Q: The site on this bacterial SHSP domain-containing protein is mostly a beta-strand surface, where basic and acidic side chains stand beside glycines and a proline. How does a helical minibinder of 64 residues cover the nonpolar patches while accommodating the charges?

The target is: MKMSSMLNTRRRRPIPERAGQLPRGGSYGEYSDRMRGDAWMPALDIFETGSAVIIRVELPGVSSEDIKVNTDADLIRIGGVRRTPEGLDVARLHQMEIAFGPFHREIKISVPFDQDRVSAHLVDGFLSISLPKVTPSGRSVPVEKE

The starting binder is: GITFEELKKRSAEPISPEMLSFLDFMFDIVMNPEDESDEEWVEYALDALAKYFGPEFKEEIENQ

Predicted complex (target, then binder):
């Protein structure tokens, strides 16, 4: 989060001051709803192994049931929601930098892959999507003796 | 049926490119559910779309 220099065409908030700018009576949930009116974009890496393209998405605090991954030809869409923590009796906000609420990424993968074998696993806050590459099937042809 | 471009016209206020991309994905889930297990995602997506484009779209889909 940037200090005070976060002026944009729609808001003058200096916003290093998002934290601490709520009215004293405001709740964490109300703050989160107001400030999370936009979707956020999780960071990701894309790399290739000998057998697959791997997309690794940074999604700490997101439950697997709150993630949707769709593939359509060469397009991979990743979306979902990171829910605000509940059950806390928050008295005052001091610093609020972590994005919550809806998120999405859309990625085009030019390497041909097998859509029927795409898999995804969420471990330690990282979503790993495996896109097995389509490679020509090599076959050993027996040489028959007469 | 309605396209996402037509649905976008129901918003009275500008929507950020990031949120439009997310809402486009939600629209796709509603219009092209992959299987019956998507029911919860369809409901979530309808609520998200209604927040930005009005409750009429959700009613239209639910009355089909």
């Amino acid at each position: 989060m940037k200090m005070s220099s976060m002026l944009n065409t729609r808001r003058r908030r200096p916003i290093p001051e998002r934290a601490g700018q709520l009215p004293r009576g405001g709740s964490y949930g109300e703050y989160s709803d107001r400030m999370r009116g936009d979707a956020w974009m999780p960071a990701l890496d894309i790399f290739e192994t000998g057998s697959a393209v791997i997309i690794r998405v940074e999604l700490p605090g997101v439950s697997s049931e709150d993630i949707k991954v769709n593939t359509d030809a060469d397009l991979i869409r990743i979306g979902g929601v990171r829910r605000t923590p509940e059950g806390l009796d928050v008295a005052r906000l001091h610093q609020m930098e972590i994005a919550f609420g809806p998120f999405h990424r859309e990625i085009k993968i030019s390497v041909p892959f097998d859509q029927d074998r795409v898999s995804a696993h969420l471990v330690d806050g990282f979503l790993s999507i495996s896109l097995p590459k389509v490679t020509p099937s090599g076959r050993s042809v027996p040489v028959e003796k007469e | 049926g309605i396209t996402f471009e037509e649905l976008k016209k129901r918003s009275a206020e500008p929507i950020s490119p990031e949120m439009l991309s997310f809402l486009d994905f939600m629209f796709d889930i509603v219009m092209n559910p992959e299987d019956e297990s998507d029911e919860e995602w369809v409901e979530y997506a309808l609520d998200a779309l209604a927040k930005y484009f009005g409750p009429e779209f959700k009613e239209e889909i639910e009355n089909q």

A: It presents two helices. Binder Phe22, Phe25 and Trp41 lie on the strands, while binder Asp24 and Asp28 pair with target Arg77, and binder Asp38 with target Lys68. All structures and binding changes discussed here are computed predictions, not measurements.

Q: Does the S16K/E34F/W41Y/Y44L mutant outperform the starting sequence at binding?

A: No, it is predicted to do far worse, with no reliable bound arrangement. In the parent sequence, binder Ser16 hydrogen-bonds to target Asp38, and binder Trp41 rests on target Asp66, Ile67 and Lys68. Binder Glu34 and Tyr44 only graze the target. Losing the hydrogen bond or the broad indole ring could be costly, but the four changes can't be separated.

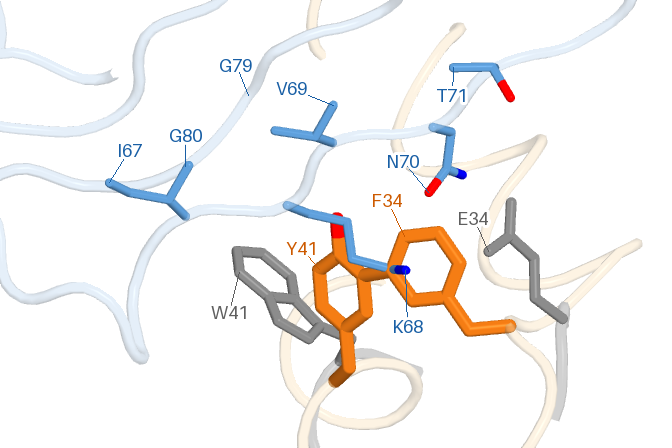
W41Y and E34F are laid onto the earlier pose near target Ile67, Lys68 and Asn70, with old side chains gray, new ones orange and target residues blue. Here and below, any dashes link polar atoms that lie close in one sampled model; the discussion ignores those that don't recur across predictions.

Q: Would you be able to tell me whether I29F damages the interface?

A: Yes, predicted binding suffers badly, and the mutant finds no convincing pose. Binder Ile29, on the second helix, sits against target Lys68. Phenylalanine is also hydrophobic, but its longer, rigid ring may not fit beside that lysine.

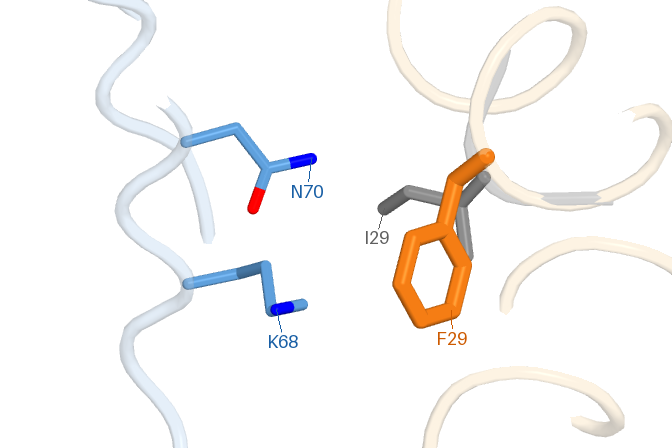
I29F is overlaid on the earlier pose beside target Lys68 and Asn70.

Q: Tell me whether F25I affects how the binder binds the target.

A: It seems to: modelled binding weakens sharply, leaving the placement uncertain. Binder Phe25 spreads over target Lys68, Asn70, Arg77, Ile78 and Gly79. A glycine leaves the strand backbone exposed to a flat ring, and the shorter, branched isoleucine probably cannot cover the same area.

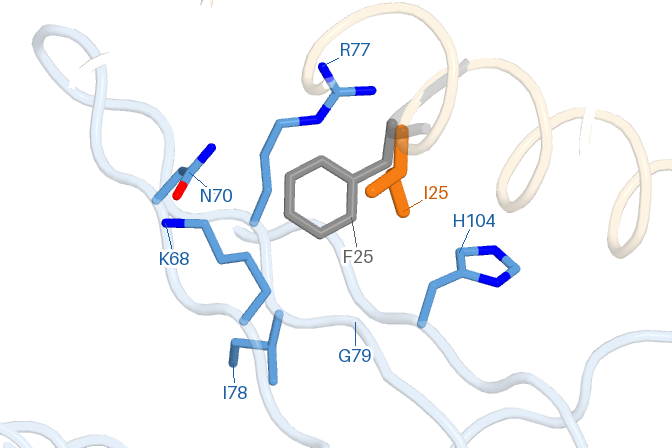
F25I is placed on the earlier pose among target Lys68, Asn70, Arg77, Ile78, Gly79 and His104.

Q: Does S21G bind better than the parent sequence?

A: Yes, it is predicted to. Binder Ser21, in the second helix, hydrogen-bonds to target His104. Glycine gives up that bond and only brushes His104 and Arg77, and the pose shifts. Removing the side chain may let the helix settle more favorably, which would outweigh the lost bond. S21G joins the parent sequence.

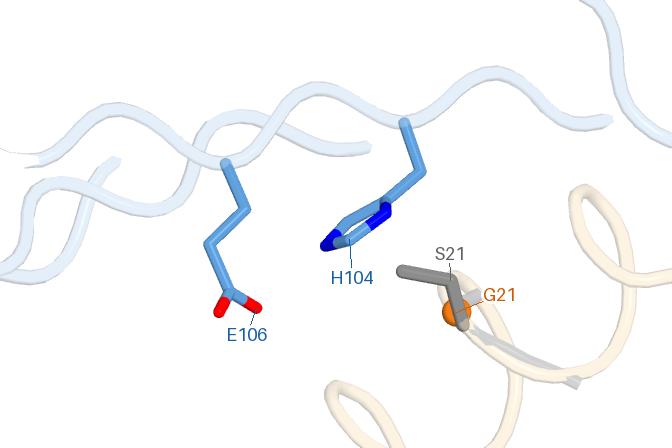
S21G is shown with target His104 and Glu106.

Q: Can you tell me whether D24Y harms the interface?

A: Yes, binding likely suffers a great deal in the prediction. Binder Asp24 forms a salt bridge with target Arg77, although it also lies near the like-charged target Glu106. Tyrosine barely reaches Arg77, and the binder moves, with its Glu18 no longer close to target Asp38. The salt bridge appears to be worth more than relief from either repulsion.

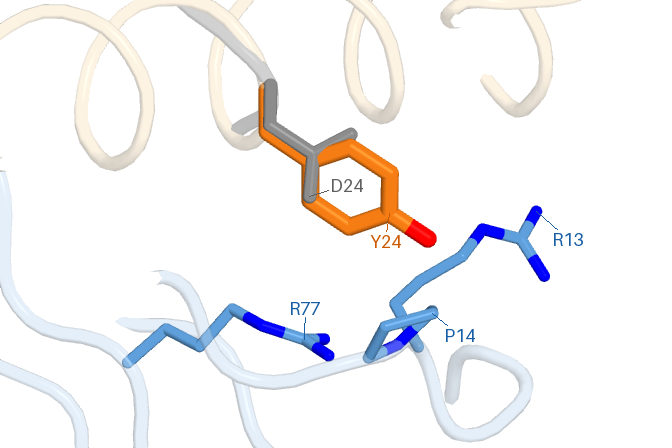
D24Y is shown near target Arg13, Pro14 and Arg77, with the old binder laid onto the new pose.

Q: Tell me whether P14I/D24N/E34D/D38L has an effect on binding.

A: It seems to: predicted binding falls steeply, and no dependable complex emerges. The changes remove the charges that pair binder Asp24 with target Arg77 and binder Asp38 with target Lys68. In the parent sequence, binder Pro14 has no steady contact and Glu34 very little. The lost acids are the natural suspects, though neither is isolated here.

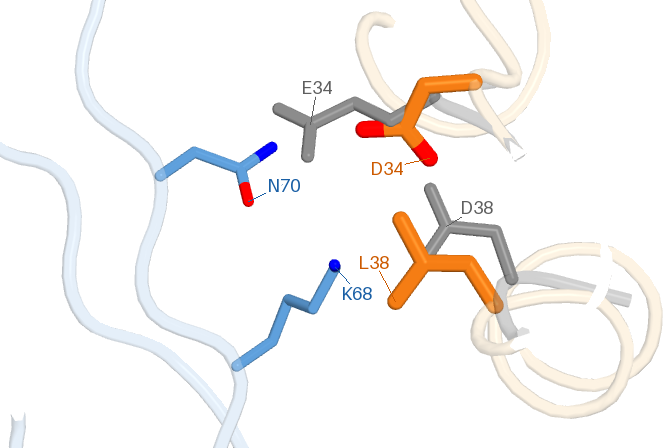
E34D and D38L are overlaid on the earlier pose near target Lys68 and Asn70.

Q: Does the E34R mutant outperform the parent sequence?

A: Yes, its computed binding is better. Binder Glu34, in the loop between the two contacting helices, only skims target Lys68 and Asn70. Arginine forms a salt bridge with target Asp72, so a long, positive side chain seems to suit this edge. The pose also shifts: binder Asp38 gains a hydrogen bond to target Asn70, and binder Trp41 now packs against target Gly80. E34R is carried forward with S21G.

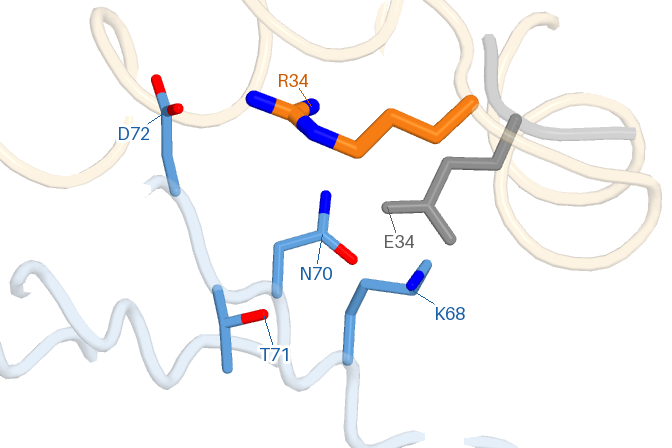
E34R is shown beside target Lys68, Asn70, Thr71 and Asp72.

Q: Would you say E62L damages the interface?

A: No, predicted binding holds about level. Binder position 62, in the last helix, makes no lasting target contact as either glutamate or leucine. Elsewhere, binder Lys51 comes near the like-charged target Arg36, at no evident cost. The parent sequence keeps Glu62.

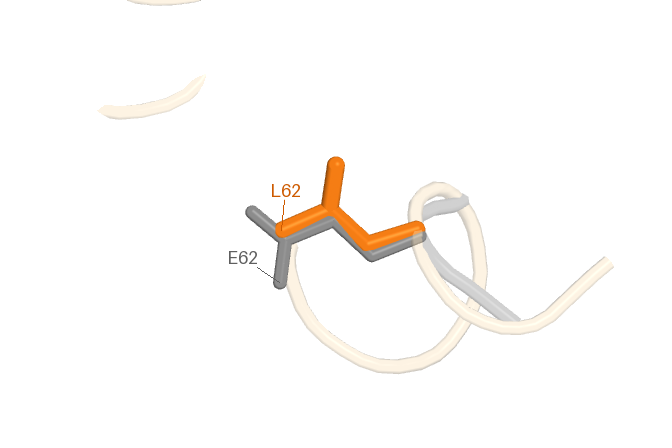
E62L is shown with the old binder laid onto the new pose and no target residue close enough to draw.

Q: Tell me whether V42I affects binding.

A: It doesn't appear to in the prediction. Binder Val42 follows Trp41 in the third helix, but neither it nor the slightly larger isoleucine steadily touches the target. The parent sequence stays as it is.

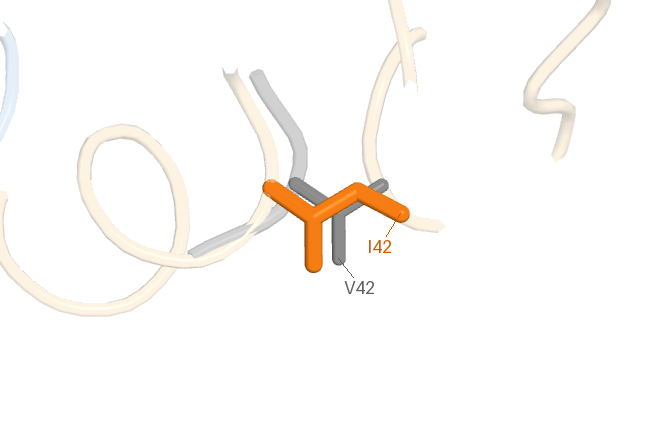
V42I is shown with no target residue near enough to draw.

Q: Does G21S/F22W/S37R/K51R outdo the parent sequence?

A: No, it is predicted to fall far behind, without a trustworthy pose. Binder Phe22 fits against target Gly80, Pro102 and His104, where tryptophan may be too bulky. Restoring Ser21 undoes an earlier gain, and binder Arg37 could put a positive charge near target Lys68. Binder Lys51 hardly meets target Arg36 to begin with. Any of these changes might contribute.

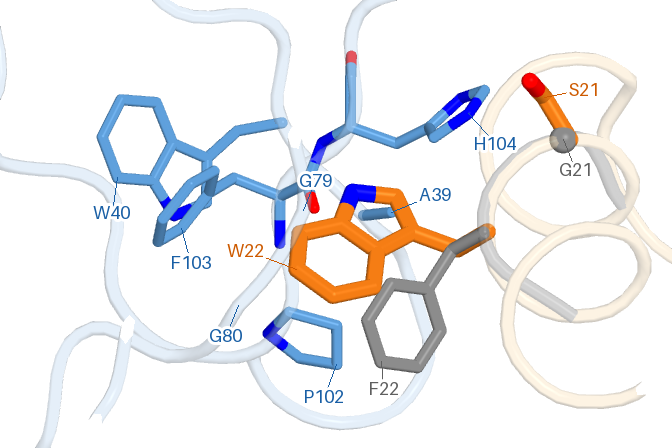
F22W and G21S are placed on the earlier pose near target Gly79, Gly80, Pro102 and His104.

Q: Could you tell me whether F22L hurts the interface?

A: Yes, binding is expected to suffer, though the complex still forms in the model. Leucine at binder position 22 keeps the contacts with target Pro102 and His104 but loses Gly80. Binder Ile29 packs more closely on target Lys68, which is not enough to compensate. The phenyl ring seems to span this patch better than leucine can.

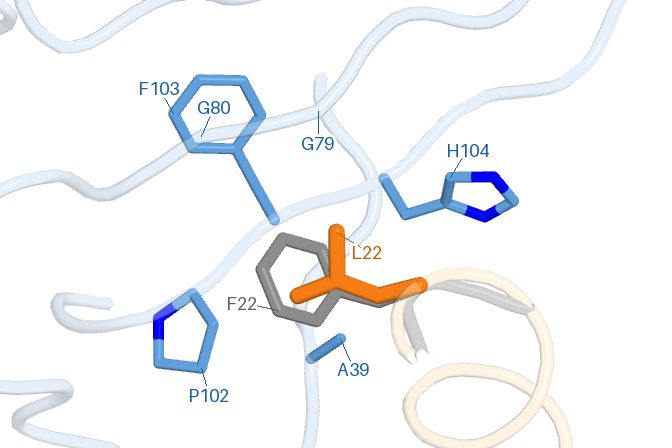
F22L is shown near target Gly80, Pro102 and His104, with the old binder laid onto the new pose.

Q: Tell me whether G21T alters binding.

A: It seems to: computed binding weakens greatly, and the binder has no clear placement. Binder Gly21 lies just within reach of target His104. Glycine does best here, serine is tolerated and threonine does worst, which suggests a tight space. Threonine's branch right next to the backbone may hold the helix away.

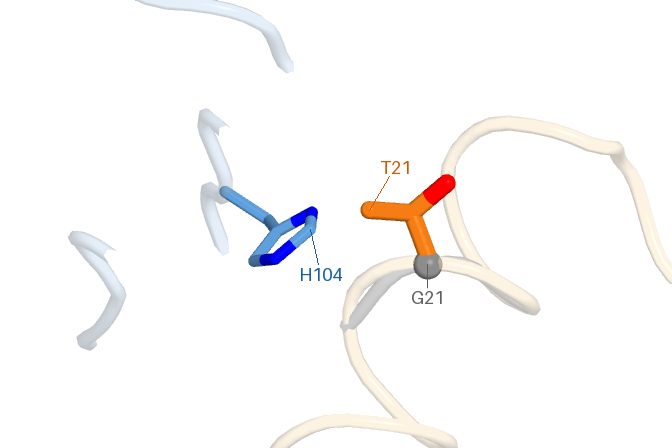
G21T is overlaid on the earlier pose next to target His104.

Q: Does the F25L/R34Q/S37T/K51M mutant outperform the parent sequence?

A: No, it underperforms by a wide margin in the prediction, with no credible docking. It removes the ring of binder Phe25, which by now also reaches target His104, and the charge that pairs binder Arg34 with target Asp72. Binder Ser37 and Lys51 have only glancing contacts. The result agrees with F25I, but can't be pinned on position 25 alone.

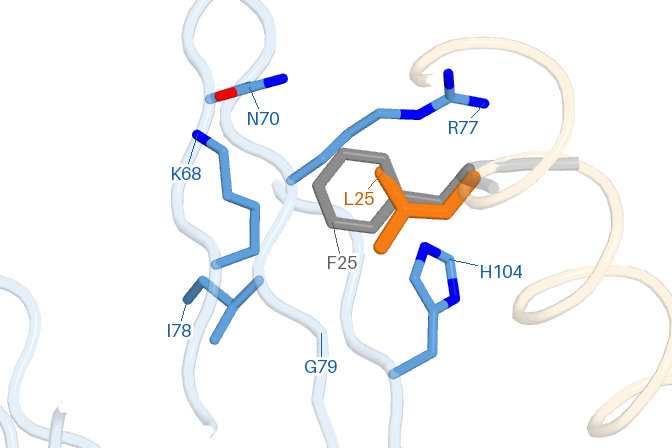
F25L is placed on the earlier pose among target Lys68, Asn70, Arg77, Ile78, Gly79 and His104.

Q: Would you be able to tell me whether S16N/F25W/I29A/Y44K damages the interface?

A: Yes, modelled binding suffers severely, and the pose is unresolved. Tryptophan keeps binder position 25 aromatic but may overfill its place on the strands. The mutant also replaces binder Ser16, the hydrogen-bond partner of target Asp38, and the light contacts of binder Ile29 with target Lys68 and Asn70 and of binder Tyr44 with target Val81. The individual effects are unknown.

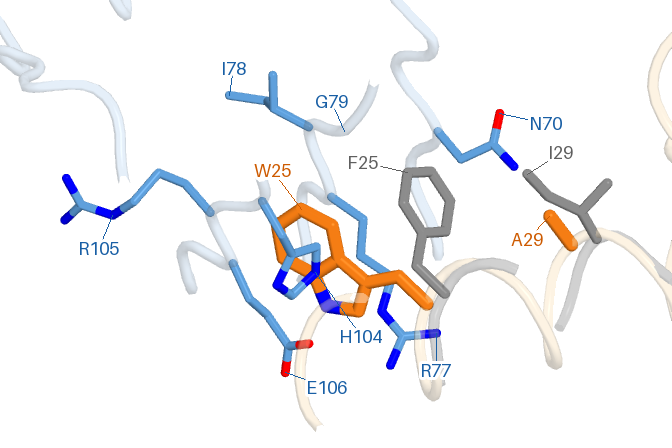
F25W and I29A are overlaid on the earlier pose near target Asn70, Arg77, Gly79 and His104.

Q: Tell me whether E39V/V42I/A45G/E62L affects how the binder binds.

A: It seems to: predicted binding improves. None of these binder positions, three in the third helix and one in the last, steadily touches the target before or after. The pose shifts and binder Met19 loses its packing on target Pro102, so the contacts don't explain the gain. V42I and E62L each make little difference alone, which points to E39V, A45G or the combination, perhaps acting through the binder's own packing. All four enter the parent sequence.

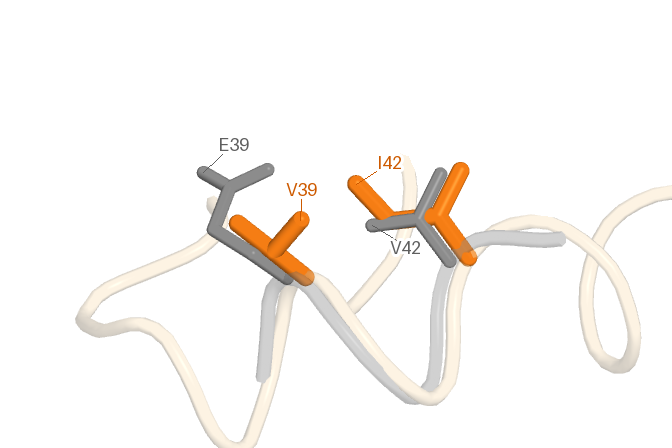
V42I and E39V are shown with no target residue close enough to draw.

Q: Does R34I/S37E/D38Q/Y52L beat the parent sequence at binding?

A: No, it is predicted to bind far worse, with no well-defined pose. In the shifted parent sequence, binder Ser37 hydrogen-bonds to target Lys68, while binder Asp38 pairs with Lys68 and hydrogen-bonds to Asn70. Binder Arg34 now only grazes target Asp72 and its neighbors, and binder Tyr52 skims target Arg36, Gly37 and Asp38. Disrupting the polar network around Lys68 is a plausible cause, even with a new acid at position 37, but the changes aren't tested separately.

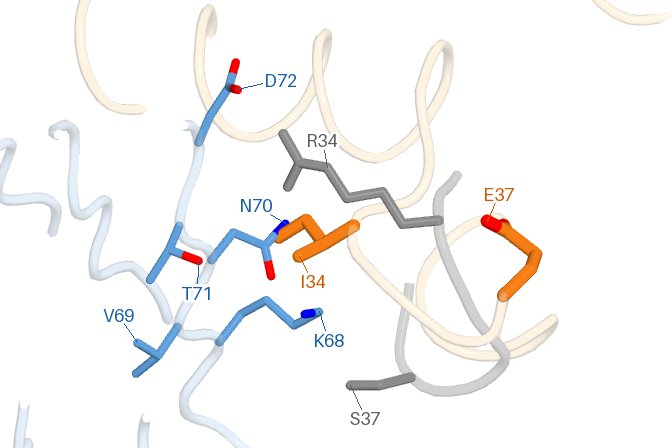
R34I and S37E are placed on the earlier pose near target Lys68, Asn70 and Asp72.

Q: Which design is best overall?

A: The one carrying S21G/E34R/E39V/V42I/A45G/E62L. It is predicted to bind far better than the starting design, with a confidently modelled interface.

Its sequence is: GITFEELKKRSAEPISPEMLGFLDFMFDIVMNPRDESDVEWIEYGLDALAKYFGPEFKEEILNQ

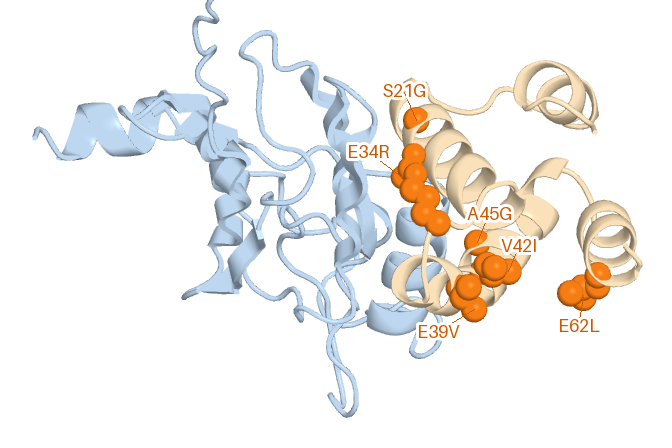
The whole final complex is shown with the target pale blue, the binder pale orange and the side chains that differ from the start as orange spheres.

Q: What does this target want from a binder?

A: The predictions favor flat rings over the strand glycines: binder Phe25 on target Gly79 and its neighbors, and binder Phe22 on Gly80, Pro102 and His104. Binder Trp41 extends that cover to target Asp66, Ile67 and Lys68, though it is never changed alone.

Around this core, they favor an acid at binder position 24 for target Arg77, and glycine at 21 beside target His104. The best design meets target Lys68 with Ile29, Ser37 and Asp38, and holds the target's Asp38 and Ala39 with Ser16, Glu18 and Met19. Arginine is preferred to glutamate at binder position 34, near target Asp72, although its salt bridge fades in the final pose.

They argue against replacing either phenylalanine with a smaller aliphatic side chain, adding bulk at 21 or 29, or giving up the salt bridge to Arg77.